# Reading the interface between a minibinder and a DinB-like protein

The target is a DinB-like domain-containing protein from a Dehalococcoidia bacterium, possibly just one domain of it.

Target sequence: MTTQRDSFLQDTQGIRSELDRLLEGLESHLDSKPNDEEWSAREIIYHMVETPEEGIHTAVGRTLEGSIQELPVTANLTNLTPERQGKGLADIRMDVEAVLPGMERALTSTTDAELEEKKVVFHSILRDVREDRSAHQLTAGYFVRHWRDHIGQLATLRETLGLG

The 91-residue starting binder: EVEELRKKVREALERLEELAPDEFEDDRKRADRAFREMSDLAGMLAVVDLLLAVLDEIDFGDPDYGGYDYTSTTAFRRELYRIKREVRRQM

Structure prediction before any mutation:
């Protein structure tokens, strides 16, 4: 039986592996879109990395430490800035890598009991609601599920662009 | 035309209601209300944007991993974008 903490660590490694594969060959395609309404690879990635702002690893870590009382999250934003718009693939990989080791550090420093006990007020800006979320719920929802969902989006984009 | 788009938005709303966990009931009610109150293409666009935002926030944290299917979520998101594009074309 794998602990929840260990299961999340396995999820983190799976996410890393899938992203490493999906980022291959994207340098000249970072801003290609399947159509005017859908996101480019750059937009998908910075949505993942910066939702919540400063990254999910920071939100989870602060929740576990008890150093944050409220976590505002705005869904469905690309999170692009002029700086991020100009980054090449190597820099984008570095921004992704800032999140994954941070998640691993937070998870290795905690227990299943703490994941359930430590909570923050999740503030959905778009829906204007406030709900308690445990560190477990943040990790499961806003990292594992959320990133895998957008990894699927990125994979579909690659197929649409003919990159396999 | 506009009436066909309204049907597609309703079907998307119904699908979101099937996918969303019970703790998103207030969000489903907001989307349903927005759908009933929409009267023009701008209203349809607002409903689709709300559905996209709710989909982005949905926690599919089912302890039985067999229930999670990110391929299905990806397909639904693409359908929402397809509807959004068609609504904008009619505007």
């Amino acid at each position: 039986m794998t602990t929840q903490r260990d299961s999340f660590l396995q999820d983190t490694q799976g996410i890393r592996s899938e992203l490493d594969r999906l980022l291959e060959g994207l340098e000249s395609h970072l801003d290609s879109k399947p159509n005017d309404e859908e996101w480019s690879a750059r937009e998908i990635i910075y949505h993942m990395v910066e939702t919540p702002e400063e990254g999910i690893h920071t939100a989870v870590g602060r929740t576990l430490e008890g150093s944050i009382q409220e976590l505002p999250v705005t869904a469905n934003l690309t999170n692009l800035t002029p700086e991020r718009q100009g980054k090449g693939l190597a820099d984008i990989r570095m921004d992704v890598e800032a999140v994954l080791p941070g998640m691993e550090r937070a998870l290795t420093s905690t227990t299943d009991a703490e994941l359930e006990e430590k909570k923050v007020v999740f503030h959905s800006i778009l829906r204007d609601v406030r709900e308690d979320r445990s560190a477990h719920q943040l990790t499961a929802g806003y990292f594992v599920r959320h990133w895998r969902d957008h990894i699927g989006q990125l994979a579909t984009l690659r197929e649409t662009l003919g990159l396999g | 035309e506009v009436e066909e788009l309204r049907k597609k938005v309703r079907e998307a709303l119904e699908r979101l209601e099937e996918l969303a966990p019970d703790e998103f009931e207030d969000d489903r009610k907001r989307a349903d209300r927005a759908f009933r109150e929409m009267s023009d293409l701008a209203g349809m666009l607002a409903v689709v944007d709300l559905l996209l935002a709710v989909l982005d926030e949905i926690d599919f944290g089912d302890p039985d991993y067999g229930g999670y299917d990110y391929t299905s979520t990806t397909a639904f998101r693409r359908e929402l974008y397809r509807i959004k594009r068609e609504v904008r074309r009619q505007m």

The site includes the target's histidines His47, His146 and His150, a helical surface from Tyr142 to Thr160, and loops bearing Glu37 and Glu38, Ala75 and Asn76, and Leu126 and Arg127. The binder meets it with helices 2, 3 and 4 and the loop between the last two.

Each round makes one edit to the incumbent, the best design so far. Every structure here is computed, and every verdict on binding is a prediction from that model rather than a measurement. Residues belong to the binder unless marked as the target's.

## Where helices 4 and 3 meet the target

Does binding get worse or better with K84R? Much better, the prediction says, and this variant becomes the incumbent. Lys84 in helix 4 lies against target Glu37 and forms a salt bridge with it, and arginine keeps the bridge. Its broad guanidinium group may suit the carboxylate better, but distant changes could also contribute: Ile58 replaces Glu57 in packing against target Arg127, and Asp59 meets target Arg145.

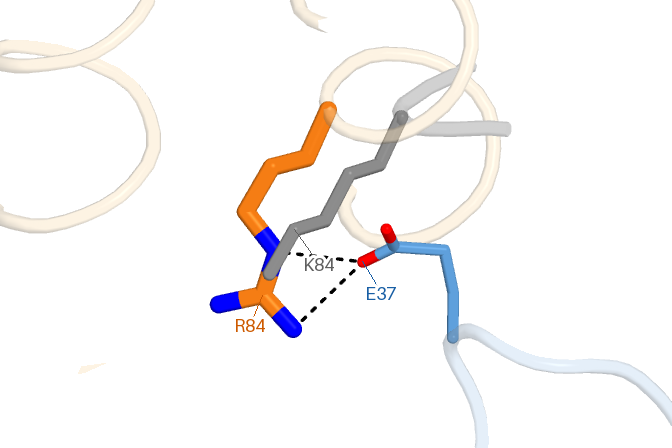
K84R beside target Glu37, with the old side chain in gray, the new one in orange and target residues in blue. The close-ups each come from a single predicted structure, whose polar contacts are dashed; the text goes by what most predictions agree on, which may be fewer bonds.

Does A53M damage the interface? Yes, predicted binding suffers badly, so alanine stays. Ala53 in helix 3 nestles against target Leu126 and Arg127, while methionine touches only Leu126. Despite new contacts elsewhere, hydrogen bonds vanish between Arg30 and the target's Arg127 backbone, and between the Leu52 backbone and target Asn76. The longer side chain probably crowds a close fit.

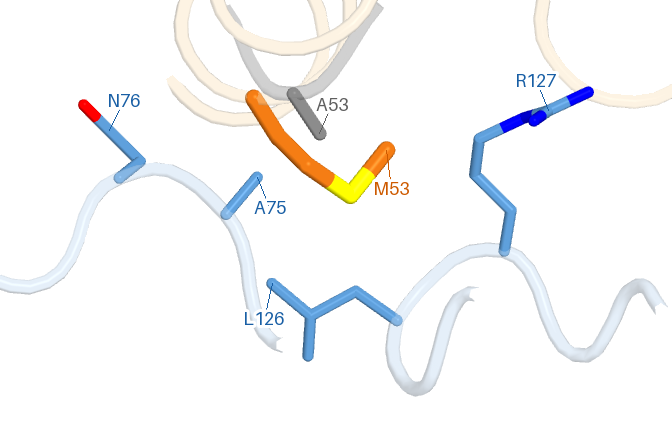
A53M with target Ala75, Asn76, Leu126 and Arg127.

How does T73S affect the favourability of binding? In the model it hardly moves, and the incumbent stands. Thr73 in helix 4 rests against target Asp149, whereas serine hydrogen-bonds to it, apparently an even trade.

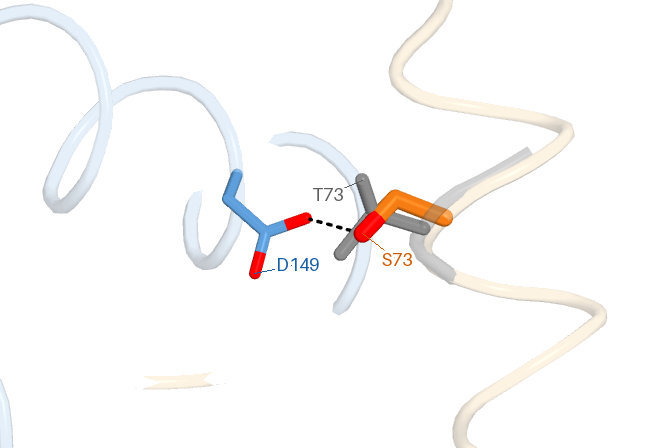
T73S beside target Asp149.

## Around the target's histidines and arginines

D56N: keep or toss? Toss, as predicted binding worsens greatly. Asp56 in helix 3 hydrogen-bonds to target His47, His146 and His150. Asparagine loses these bonds and bonds only to target Asn76, and the binder shifts. The two side chains are nearly the same size, which suggests that the histidines need the charged carboxylate, with both oxygens able to accept hydrogen bonds.

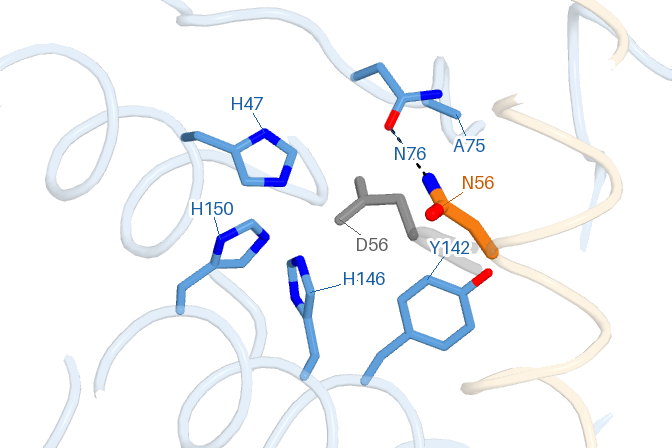
D56N among target His47, Ala75, Asn76, Tyr142, His146 and His150.

Is binding worse or better with D27K? Most likely far worse, and the edit is dropped. Asp27 in helix 2 forms a salt bridge with target Arg127. Lysine puts a positive charge beside that arginine, presumably turning attraction into repulsion.

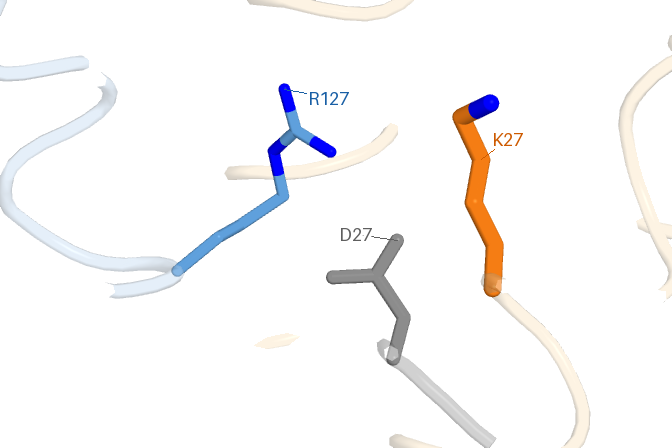
D27K beside target Arg127.

Would D56L harm the interface? Yes, binding is expected to suffer heavily, so Asp56 remains. Leucine leans on target Ala75 and Tyr142 but cannot hydrogen-bond to the histidines. The binder again shifts, and Glu57 loses its bond to target Ser124. Hydrophobic contact, like a neutral amide, seems a poor substitute for the carboxylate.

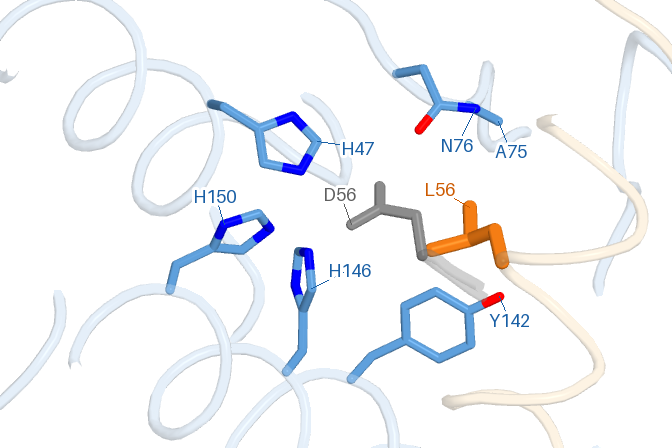
D56L among target His47, Ala75, Asn76, Tyr142, His146 and His150.

What does Y68F do to the favourability of binding? The prediction is essentially unchanged, and tyrosine stays. In the incumbent, loop residue Tyr68 has no lasting contact with the target. Phe68 hydrogen-bonds to target Arg145, but through its backbone, so the hydroxyl that distinguishes the two side chains appears to matter little.

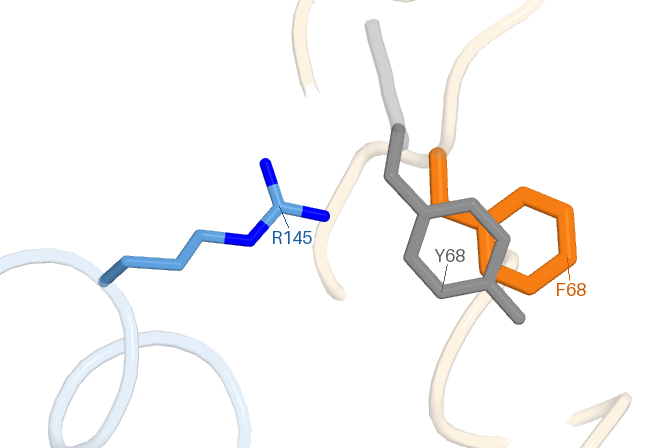
Y68F near target Arg145.

L55E: keep or toss, binding-wise? Toss, because modelled binding falls sharply. Leu55 in helix 3 only grazes target Arg145 and Asp149. Glutamate brings a negative charge close to that aspartate, and Thr73 loses its contact there. Repulsion is the likely cause, a reminder that a position with little contact can still restrict the choice of side chain.

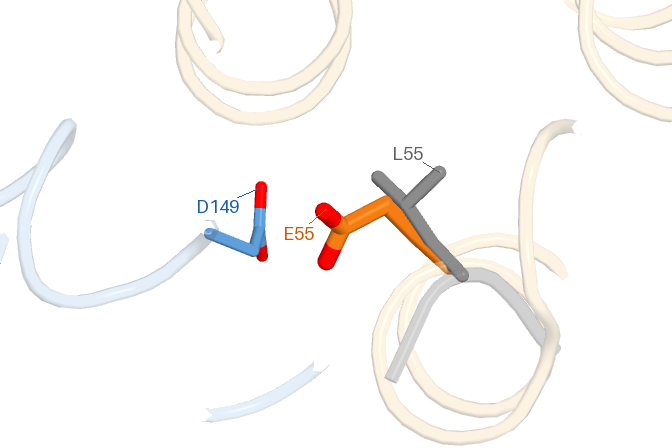
L55E beside target Asp149.

## Side chains along helices 3 and 4

Does Y81M make binding worse or better? Most likely neither, so the incumbent is unchanged. Tyr81 in helix 4 sits against target Glu38, and methionine does the same. This contact does not seem to require an aromatic ring.

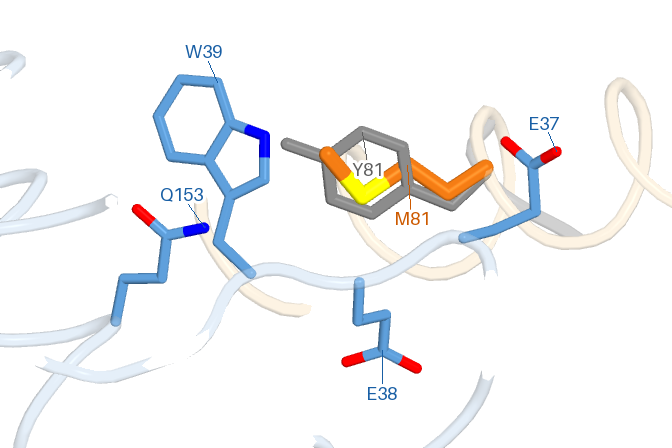
Y81M with target Glu37, Glu38, Trp39 and Gln153.

Can you tell whether A53F damages the interface? It does, with a large predicted loss, and is discarded. The modelling finds no reliable placement for this binder, so there are no new contacts to read. Together with the methionine result, this suggests that the space against target Leu126 and Arg127 suits a small residue.

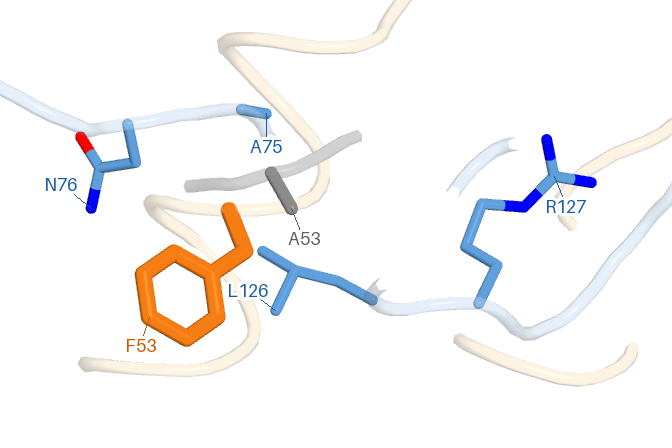
A53F with target Ala75, Asn76, Leu126 and Arg127.

How is the favourability of binding affected by L50V? It drops steeply in the model, so leucine stays. Leu50 in helix 3 reaches target Arg127, while the shorter valine makes no persistent target contact. Valine's branching near the backbone also suits helices less well. Both may matter, though the lost contact alone hardly explains so large a drop.

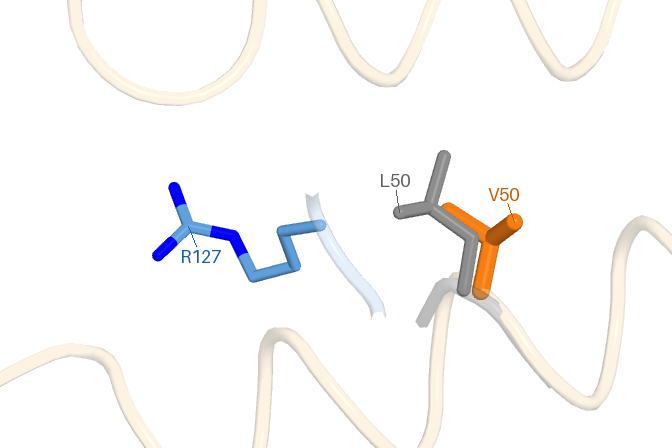
L50V near target Arg127.

E57M: keep or toss? Either would do, as predicted binding is about the same, and the incumbent retains glutamate. Glu57 in helix 3 hydrogen-bonds to target Ser124, pairs with target Arg127 and touches target Ala75, Phe122 and Tyr142. Methionine lies against target Val73 and Ala75, with a backbone hydrogen bond to target Tyr142. These contacts may offset the polar ones it gives up.

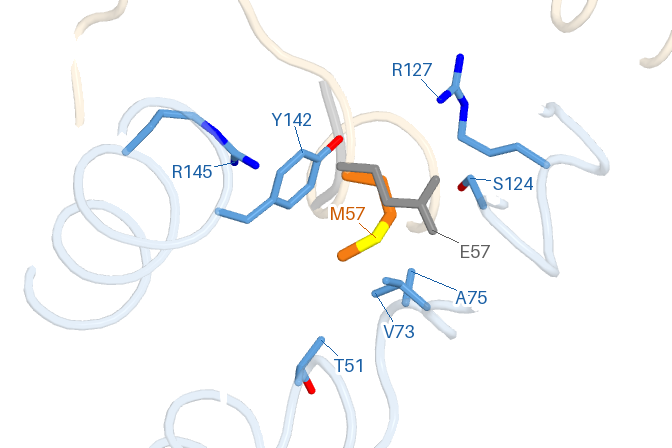
E57M among target Thr51, Val73, Ala75, Ser124, Arg127, Tyr142 and Arg145.

Will binding get worse or better with R78M? Neither, by the prediction, and arginine remains. Arg78 in helix 4 touches target Glu38 and Thr156 and forms a salt bridge with the glutamate. Methionine keeps only the packing against target Glu38, while Tyr81 gains a hydrogen bond to target Gln153. The bridge appears either dispensable or compensated.

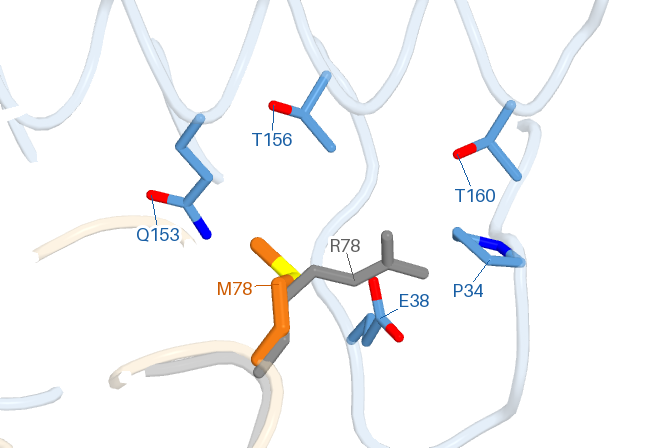
R78M with target Pro34, Glu38, Gln153, Thr156 and Thr160.

## The binder's loop and helix 2

Does D62F hurt the interface? No, it is predicted to benefit binding, and it joins K84R in the incumbent. Neither aspartate nor phenylalanine holds a contact with the target from this loop position. Nearby, Tyr65 settles against target Arg148 and Asp59 leaves target Gly141. Direct contacts do not explain the gain, but a rearranged loop might.

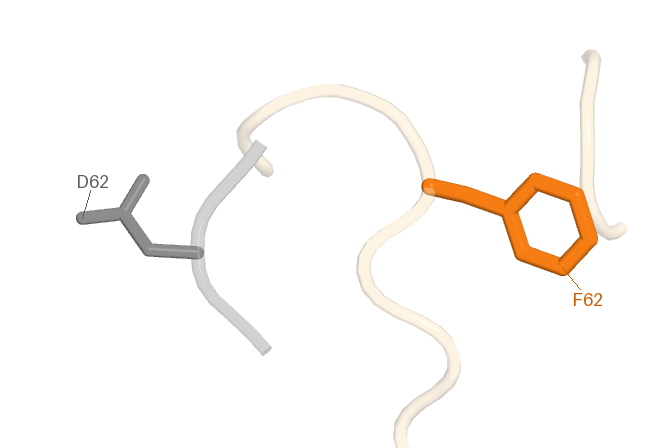
D62F, with the old binder laid onto the new pose and no target residue close enough to draw.

What happens to the favourability of binding with D27E? It is computed to fall a long way, and Asp27 stays. Glutamate keeps the charge and touches target Arg127, but the salt bridge is gone. The binder shifts, and Arg30 loses its hydrogen bond to that arginine's backbone. Both replacements at position 27 lose the bridge, which suggests that it depends on reach as well as charge.

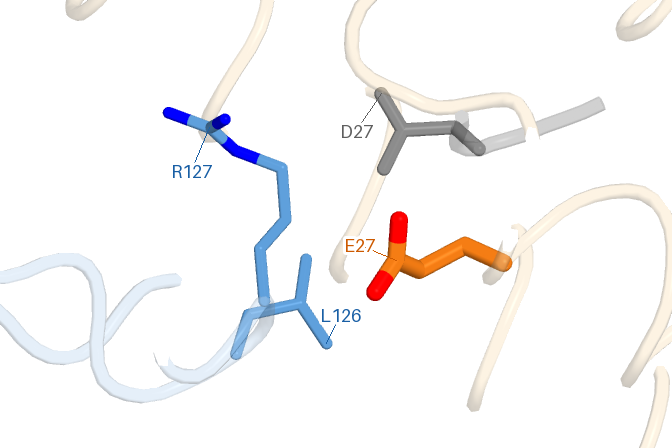
D27E beside target Leu126 and Arg127.

## The whole interface

The best design is K84R+D62F, predicted to bind far better than the start and with a confidently modelled interface.

Its sequence: EVEELRKKVREALERLEELAPDEFEDDRKRADRAFREMSDLAGMLAVVDLLLAVLDEIDFGFPDYGGYDYTSTTAFRRELYRIRREVRRQM

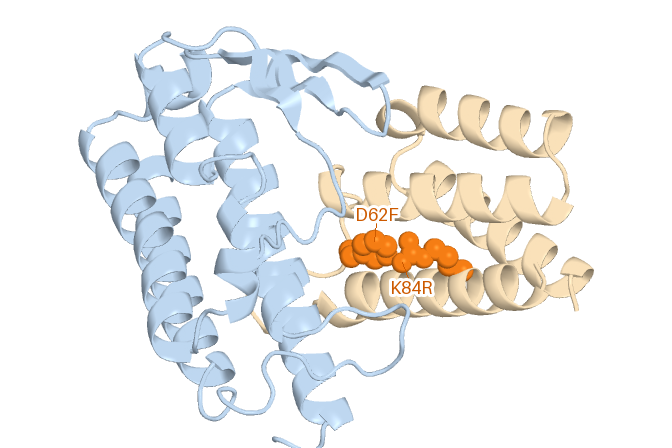
The final complex, with the target in pale blue, the binder in pale orange and the side chains changed by K84R+D62F as orange spheres.

The predictions favor a binder that presents Asp56 to the target's three histidines and surrounds target Arg127 closely: a short acid at 27, leucine at 50 and a small alanine at 53. They also favor arginine at 84, opposite target Glu37, and phenylalanine at 62, whose effect seems indirect. Positions 57, 68, 73, 78 and 81 each tolerate the one alternative tried.

The changes to avoid, by the same predictions, are a neutral residue at 56, bulk at 53, shortening Leu50 to valine, lengthening Asp27 or reversing its charge, and placing an acid at 55 beside target Asp149.